# Redesigning an Antibody Fv Against an SLT-Domain Protein, One Substitution at a Time

The target is a transglycosylase SLT domain-containing protein from Pseudomonadota.

Target sequence: MVYYGLAKPSHTWDYARMVCDCLGHGDNRTAMAMLIETAAQETHCGQYRDPTPGGAGRGLCQIDQIAFEDIQRRTREANVGKVFERFNVNIQEVEHSALDNSPLLSMIFCRLFYMLIPEPFPIHVEGRAAYWKRYYNTSCGAGTEAEYIENAKRYTL

Starting design, an antibody Fv with each chain numbered sequentially from its own first residue: VH: QVQLQQSGPELVRPGVSVKISCKGSGYTFTGYDLHWVKQSHAKSLEWIGVFDPSDGSANYNQKFKGRATMTVDKSSSTAYMELARLTSEDSAIYYCARSSSNDSDTGIMGYWGQGTSVTVSS VL: DIVLTQSPASLAVSLGQRATISCRASESLKFRPINLLNWFQQKPGQPPKLLISAASNLASGVPARFIGSGSGTDFSLNIHPVEEDDTAMYFCQQDYLPPRTFGGGTKLEIK

Every structure and every effect on binding described here is a computed estimate, plausible but never measured in a laboratory.

## Heavy-chain N102G

N102 sits in CDR-H3, where it packed against the target's G26 and D27, and its side chain hydrogen-bonded to D27 and to that residue's backbone. This substitution removed the side chain altogether.

Predicted affinity was retained from the running best, which at this point was the starting design, and N102 stayed in place. The new G102 kept a hydrogen bond to the target's D27 through its own backbone. That surviving link may be why losing the asparagine side chain cost so little.

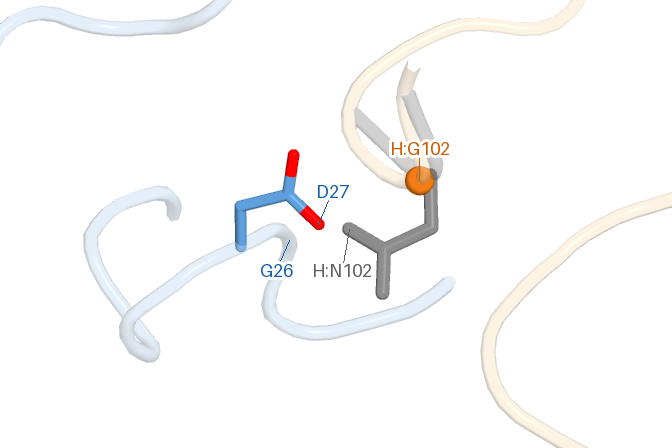
Close-up of heavy-chain N102G near the target's G26 and D27, with the old side chain in gray, the new one in orange and the target's residues in blue. In every panel, a dashed line is a polar contact in that particular model; the text follows the consensus of the predictions, so the two can differ.

## Heavy-chain S101N / light-chain P33S

Heavy-chain S101, in CDR-H3, hydrogen-bonded to the target's D27. Light-chain P33, in CDR-L1, packed against the target's R134 and Y135. Both were replaced together.

By the model's reckoning, the S101N/P33S variant was a stronger binder than the running best, and both substitutions were carried forward. N101 now hydrogen-bonded to the backbone of the target's P118 and packed on P120, while S33 hydrogen-bonded to the backbone of R134. Polar side chains able to reach exposed target backbone are a likely reason, though the two contributions cannot be separated.

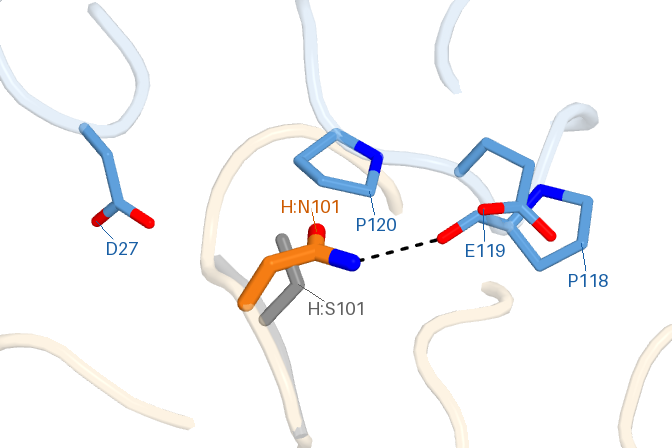
Close-up of heavy-chain S101N near the target's D27, P118, E119 and P120.

## Heavy-chain D33T / D103G / D105E

D33, in CDR-H1, formed a salt bridge with the target's R76. D105, in CDR-H3, formed another with the same arginine, along with a hydrogen bond to N79. D103, also in CDR-H3, used its side chain to hydrogen-bond to the backbone of D27 and F121.

Our calculations indicated that D33T/D103G/D105E disfavored complex formation with the target, so none was kept. E105 preserved the salt bridge with R76 and the bond to N79, but T33 had only slight contact with R76, and G103 lost its side-chain hydrogen bonds. Those two losses are the likelier causes, though the set was tested only as a whole.

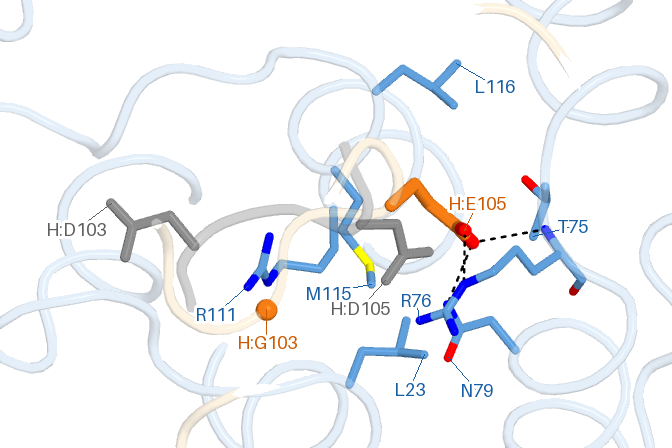
Close-up of heavy-chain D103G and D105E near the target's L23, T75, R76, N79, R111, M115 and L116.

## Heavy-chain D52G / S57Y / light-chain L97F

Two of these positions lie in CDR-H2: D52, which formed a salt bridge with the target's K82, and S57, which only grazed A78 and K82. Light-chain L97, in CDR-L3, packed on the target's R74.

Computationally, the binder carrying D52G/S57Y/L97F bound unfavorably compared with the running best, which remained unchanged. Y57 gained packing on the target's R76 and A78, and F97 packed on both R73 and R74. G52, however, had no steady contact, and heavy-chain V50 and N59 lost their packing on R76. The added aromatic surface apparently did not repay the lost charge pair, although the trio hides each individual effect.

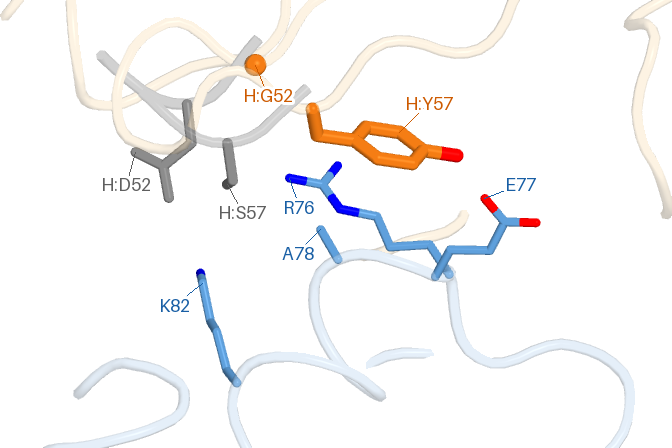
Close-up of heavy-chain D52G and S57Y near the target's R76, E77, A78 and K82.

## Light-chain E27H

E27 sits in CDR-L1, where its negative charge formed a salt bridge with the target's R73. Histidine is shorter on charge: neutral, or partly positive.

Binding of the target after E27H was predicted to deteriorate, and E27 was retained. H27 made no steady contact with the target. Elsewhere, light-chain S53 gained a hydrogen bond to E119, while heavy-chain N59 lost one to the backbone of A78. The simplest inference is that an arginine is poorly served by a residue that cannot offer a negative charge.

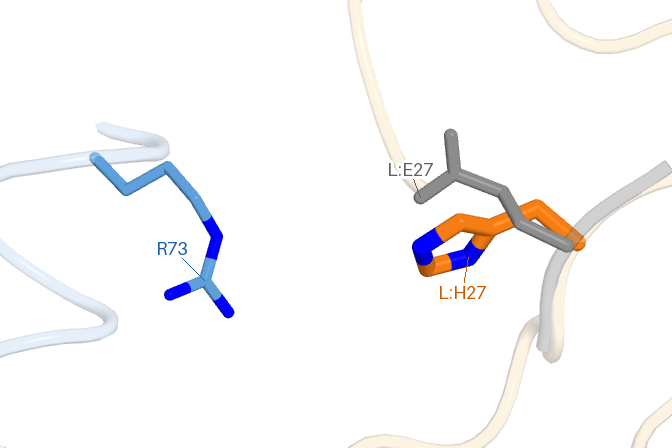
Close-up of light-chain E27H near the target's R73.

## Heavy-chain S104I / light-chain F31R / S33Q

Heavy-chain S104, in CDR-H3, packed on the target's M115 and hydrogen-bonded to the backbone of I117. In CDR-L1, F31 packed on D70, F113, L116 and I117, and S33 hydrogen-bonded to the backbone of R134.

Predicted affinity diminished greatly versus the running best, and all three substitutions were dropped. The model could not place this binder on the target with any confidence, so the new contacts cannot be read. Putting a charged arginine where F31 had met largely greasy residues is one plausible culprit, but nothing here isolates it from the other two changes.

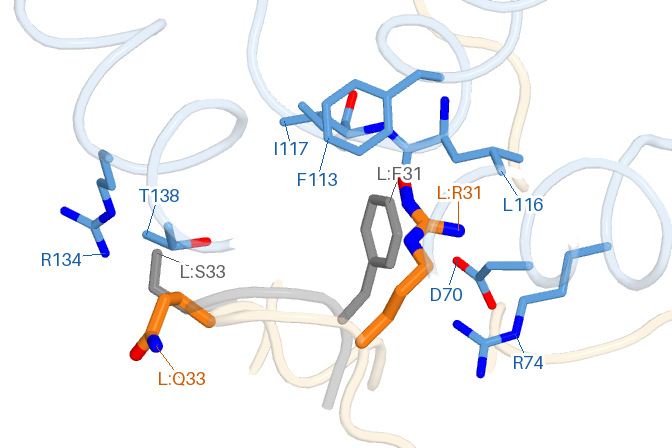
Close-up of light-chain F31R and S33Q near the target's D70, R74, F113, L116, I117, R134 and T138.

## Heavy-chain D103E / S104D

These neighbors share the CDR-H3 loop. D103 packed on the target's G26, P120 and F121 and hydrogen-bonded to the backbone of D27 and F121. S104 packed on M115 and hydrogen-bonded to the backbone of I117.

By the model's reckoning, the D103E/S104D variant was a weaker binder than the running best, so the original pair stayed. E103 formed a salt bridge with the target's R111 and hydrogen-bonded to the backbone of H25 and G26, while D104 packed on P118. Heavy-chain Y32 lost its contacts with D27. The bulkier side chains may have disturbed a closely fitted loop, outweighing the new salt bridge.

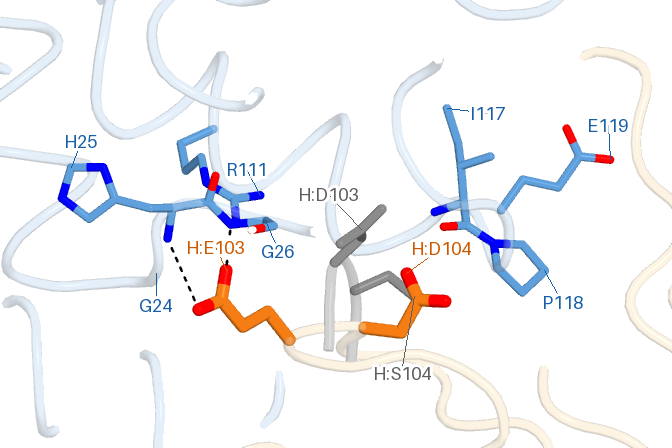
Heavy-chain D103E and S104D, with the old binder laid onto the new pose, near the target's G24, H25, G26, R111, I117, P118 and E119.

## Heavy-chain D55E / light-chain F31H

Heavy-chain D55, in CDR-H2, formed a salt bridge with the target's K82. Light-chain F31, in CDR-L1, packed on D70, F113, L116 and I117.

Our calculations indicated that D55E/F31H disfavored complex formation with the target, and neither substitution was adopted. E55 still packed on K82 but no longer formed the salt bridge, and it came near the like-charged E85. H31 gained a hydrogen bond to D70 but lost its packing on F113 and I117. Either change could plausibly hurt, and the pairing leaves their shares unknown.

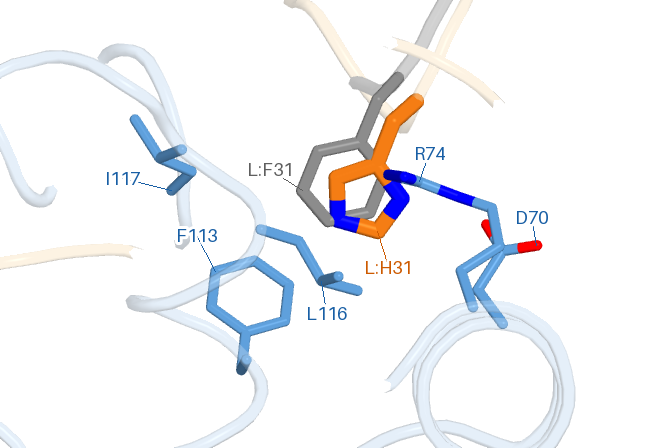
Close-up of light-chain F31H near the target's D70, R74, F113, L116 and I117.

## Light-chain R32S

R32, in CDR-L1, formed a salt bridge with the target's D64. It also packed on F113, Y135 and T138 and hydrogen-bonded to T138. Serine is far smaller and uncharged.

Computationally, the binder carrying R32S bound favorably compared with the running best, and S32 was carried forward. The new side chain packed on Y135 and hydrogen-bonded to its backbone. This came despite fewer contacts at position 32 and the loss of heavy-chain Y32's contacts with D27. Perhaps holding a long, charged side chain in place had cost more than its contacts returned.

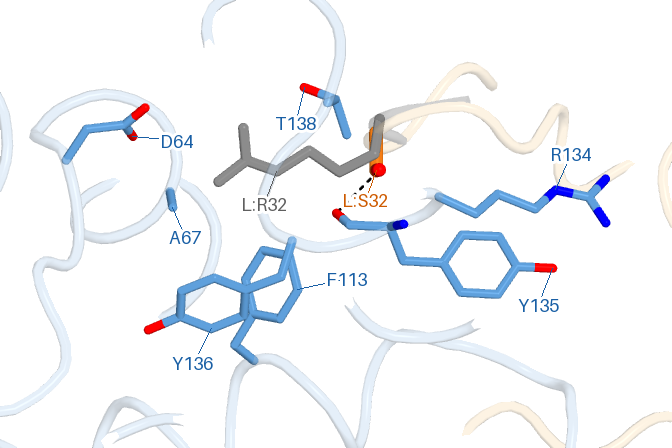
Close-up of light-chain R32S near the target's D64, A67, F113, R134, Y135, Y136 and T138.

## Heavy-chain D33L

D33, in CDR-H1, was still forming its salt bridge with the target's R76. Leucine offers a larger, greasy side chain with no charge.

Binding of the target after D33L was predicted to deteriorate, so D33 remained. L33 did pack on R76, but the salt bridge was gone. Heavy-chain V50 also lost its packing on that arginine, and D105 lost a backbone hydrogen bond to it. The likely lesson is that greasy contact does not replace an opposite charge beside R76.

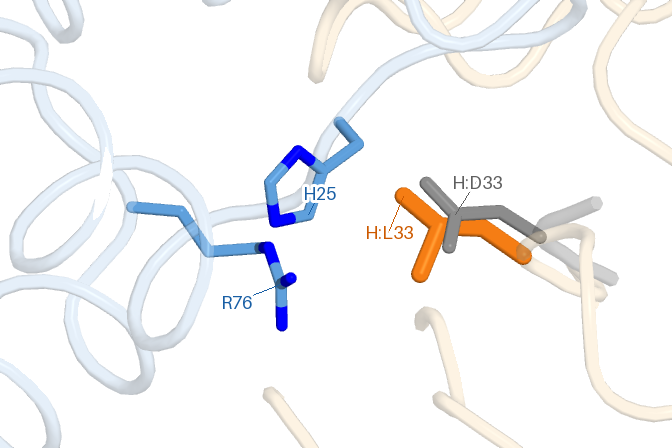
Close-up of heavy-chain D33L near the target's H25 and R76.

## Light-chain P98E

P98, in CDR-L3, made only marginal contact with the target's R74. Glutamate brought a longer, negatively charged side chain to a region of the target rich in arginine.

Predicted affinity improved over the running best, and E98 joined the design. It formed a salt bridge with the target's R76, and heavy-chain Y32 and N102 regained contacts with D27. Light-chain I34 lost its packing on I117. The new charge pair is the most natural explanation, particularly as light-chain R100 places a like charge close to the same arginine.

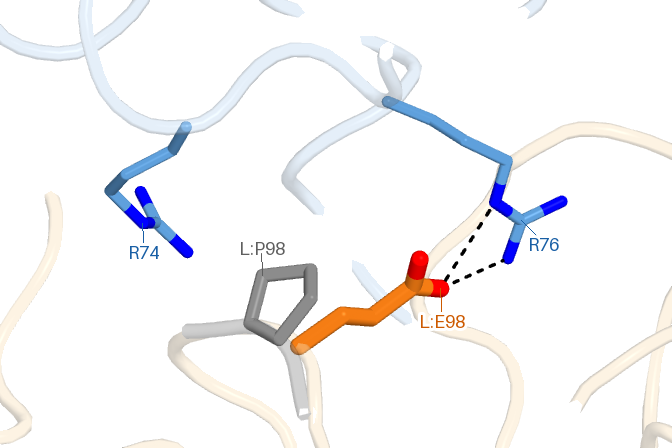
Close-up of light-chain P98E near the target's R74 and R76.

## Light-chain S32G

S32, in CDR-L1, packed on the target's Y135 and hydrogen-bonded to its backbone. Glycine removed the side chain responsible.

By the model's reckoning, the S32G variant was as good a binder as the running best, and S32 was kept. G32 had no steady contact with the target. That suggests serine's interactions here contributed little to predicted binding, which also fits the idea that the benefit of R32S came mainly from removing the arginine.

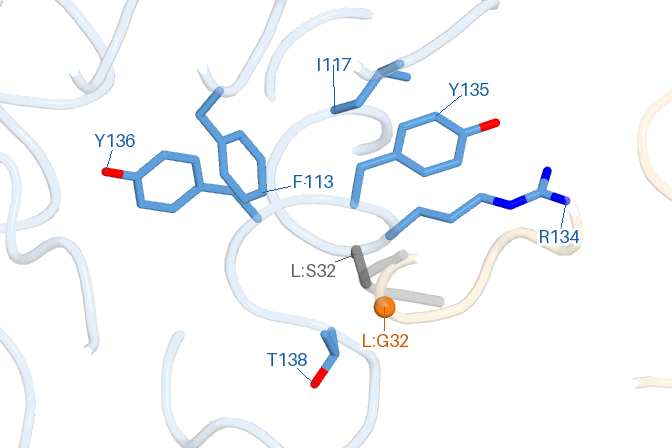
Close-up of light-chain S32G near the target's F113, I117, R134, Y135, Y136 and T138.

## Light-chain L97A

L97, in CDR-L3, packed on the target's R74. Alanine kept the greasy character but cut the side chain short.

Our calculations indicated that L97A disfavored complex formation with the target, so the leucine stayed. A97 made no steady contact. Light-chain Y96 gained a hydrogen bond to R73, but heavy-chain Y32 lost its bond to D27 and N102 lost its packing there. Insufficient reach toward the arginines is the probable cause.

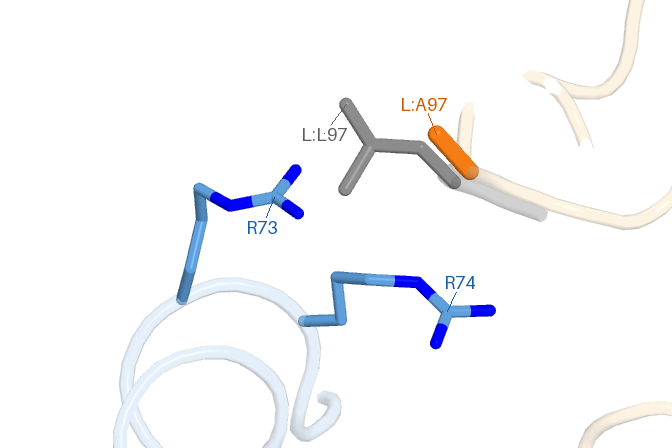
Close-up of light-chain L97A near the target's R73 and R74.

## Heavy-chain N102G / G107A / light-chain D95N

The CDR-H3 change N102G returned, now in a different background, where N102 packed on the target's G26 and D27. Nearby G107 was only at the fringe of P118, and light-chain D95, in CDR-L3, at the fringe of R74.

Computationally, the binder carrying N102G/G107A/D95N bound favorably compared with the running best, and all three were carried forward. G102 made a backbone hydrogen bond to D27, while A107 and N95 each had only slight contact with P118. These contacts do not explain the gain. N102G alone had earlier been neutral, and the trio does not show which change mattered.

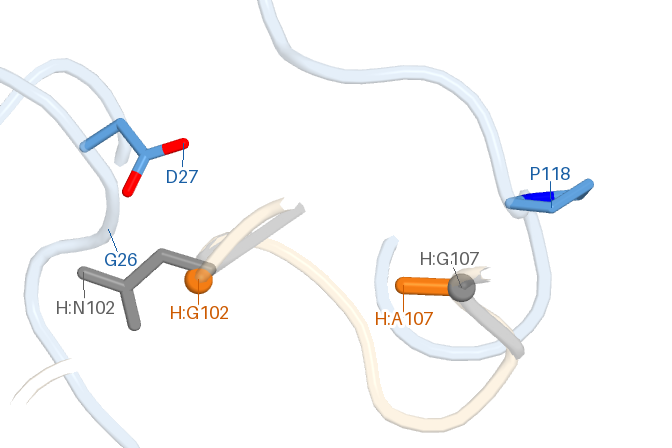
Close-up of heavy-chain N102G and G107A near the target's G26, D27 and P118.

## Heavy-chain N59H

N59, in CDR-H2, packed on the target's R76. Histidine exchanged its amide for an aromatic ring.

Binding of the target after N59H was predicted to remain comparable, and N59 was retained. H59 packed on the same arginine, with no other notable change in contacts. The position seems to tolerate either polar side chain as long as that packing survives.

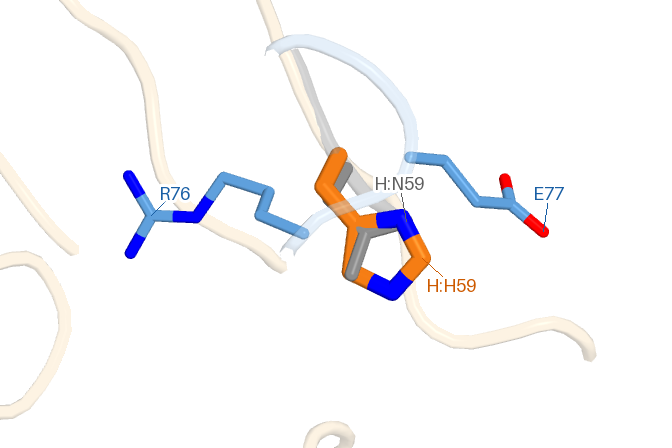
Close-up of heavy-chain N59H near the target's R76 and E77.

## Light-chain L36F / L97D

L36, in CDR-L1, packed on the target's P118, and L97, in CDR-L3, on R74. One substitution enlarged a greasy side chain; the other introduced a negative charge.

Predicted affinity was retained from the running best, which did not change. F36 still packed on P118, and D97 formed a salt bridge with R73. On the heavy chain, D33 and D52 gained hydrogen bonds to H25, while Y32 lost its contacts with D27. The new charge pair may have offset the lost leucine packing, but the pair of edits was not separated.

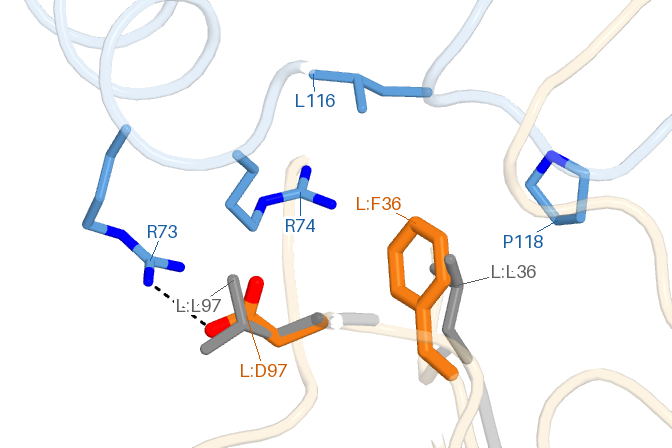
Close-up of light-chain L36F and L97D near the target's R73, R74, L116 and P118.

## Heavy-chain D55W / light-chain S32Q / L97Q

Heavy-chain D55 held its CDR-H2 salt bridge with the target's K82. Light-chain S32 packed on Y135 and hydrogen-bonded to its backbone, and L97 packed on R74.

By the model's reckoning, the D55W/S32Q/L97Q variant was as good a binder as the running best, which stood. W55 packed on K82, and Q32 packed on F113, Y135 and T138. Q97 had only slight contact with R73 and R74, and light-chain E27 lost its salt bridge with R73. Tryptophan's broad surface may have compensated for the missing charge, though only the combined effect is known.

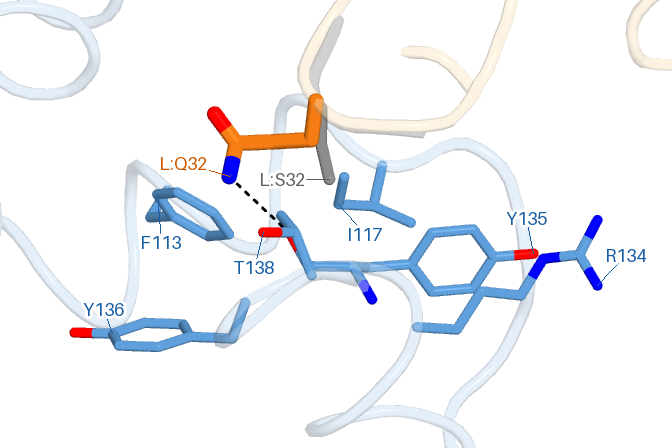
Close-up of light-chain S32Q near the target's F113, I117, R134, Y135, Y136 and T138.

## The final design

The best design overall carries heavy-chain S101N, N102G and G107A with light-chain R32S, P33S, D95N and P98E. It is predicted to bind far better than the starting design.

Final design: VH: QVQLQQSGPELVRPGVSVKISCKGSGYTFTGYDLHWVKQSHAKSLEWIGVFDPSDGSANYNQKFKGRATMTVDKSSSTAYMELARLTSEDSAIYYCARSSNGDSDTAIMGYWGQGTSVTVSS VL: DIVLTQSPASLAVSLGQRATISCRASESLKFSSINLLNWFQQKPGQPPKLLISAASNLASGVPARFIGSGSGTDFSLNIHPVEEDDTAMYFCQQNYLEPRTFGGGTKLEIK

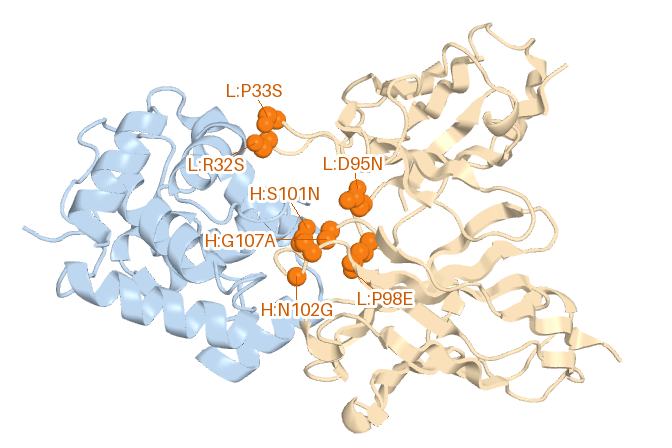
The whole final complex, with the target in pale blue, the binder in pale orange and the side chains that differ from the start shown as orange spheres.

## What this target wants from a binder

The predictions favor negative charge opposite the target's basic residues. Heavy-chain D33 and D105 and light-chain E98 meet R76, light-chain E27 meets R73, and heavy-chain D52 and D55 meet K82. The evidence is clearest where single substitutions were tried: D33L and E27H weakened predicted binding, and P98E strengthened it. At position 55, glutamate appeared in a weaker pair and tryptophan in a neutral trio, so aspartate is not strictly required.

In CDR-H3, the favored pattern is compact and polar: N101, G102, D103 and S104, reaching the target around D27 and from M115 to F121. Changes at 103 and 104 accompanied losses, but always alongside other edits.

In CDR-L1, F31 suits the greasy patch of F113, L116 and I117, and both of its polar replacements occurred in weaker combinations. Position 32 favors losing its arginine, with serine and glycine predicted equal. Light-chain L97 should not be trimmed to alanine, though aspartate and glutamine were tolerated in combinations.

The predictions therefore advise against removing acids that face arginine or lysine, swapping them for greasy residues, or changing several central contacts at once.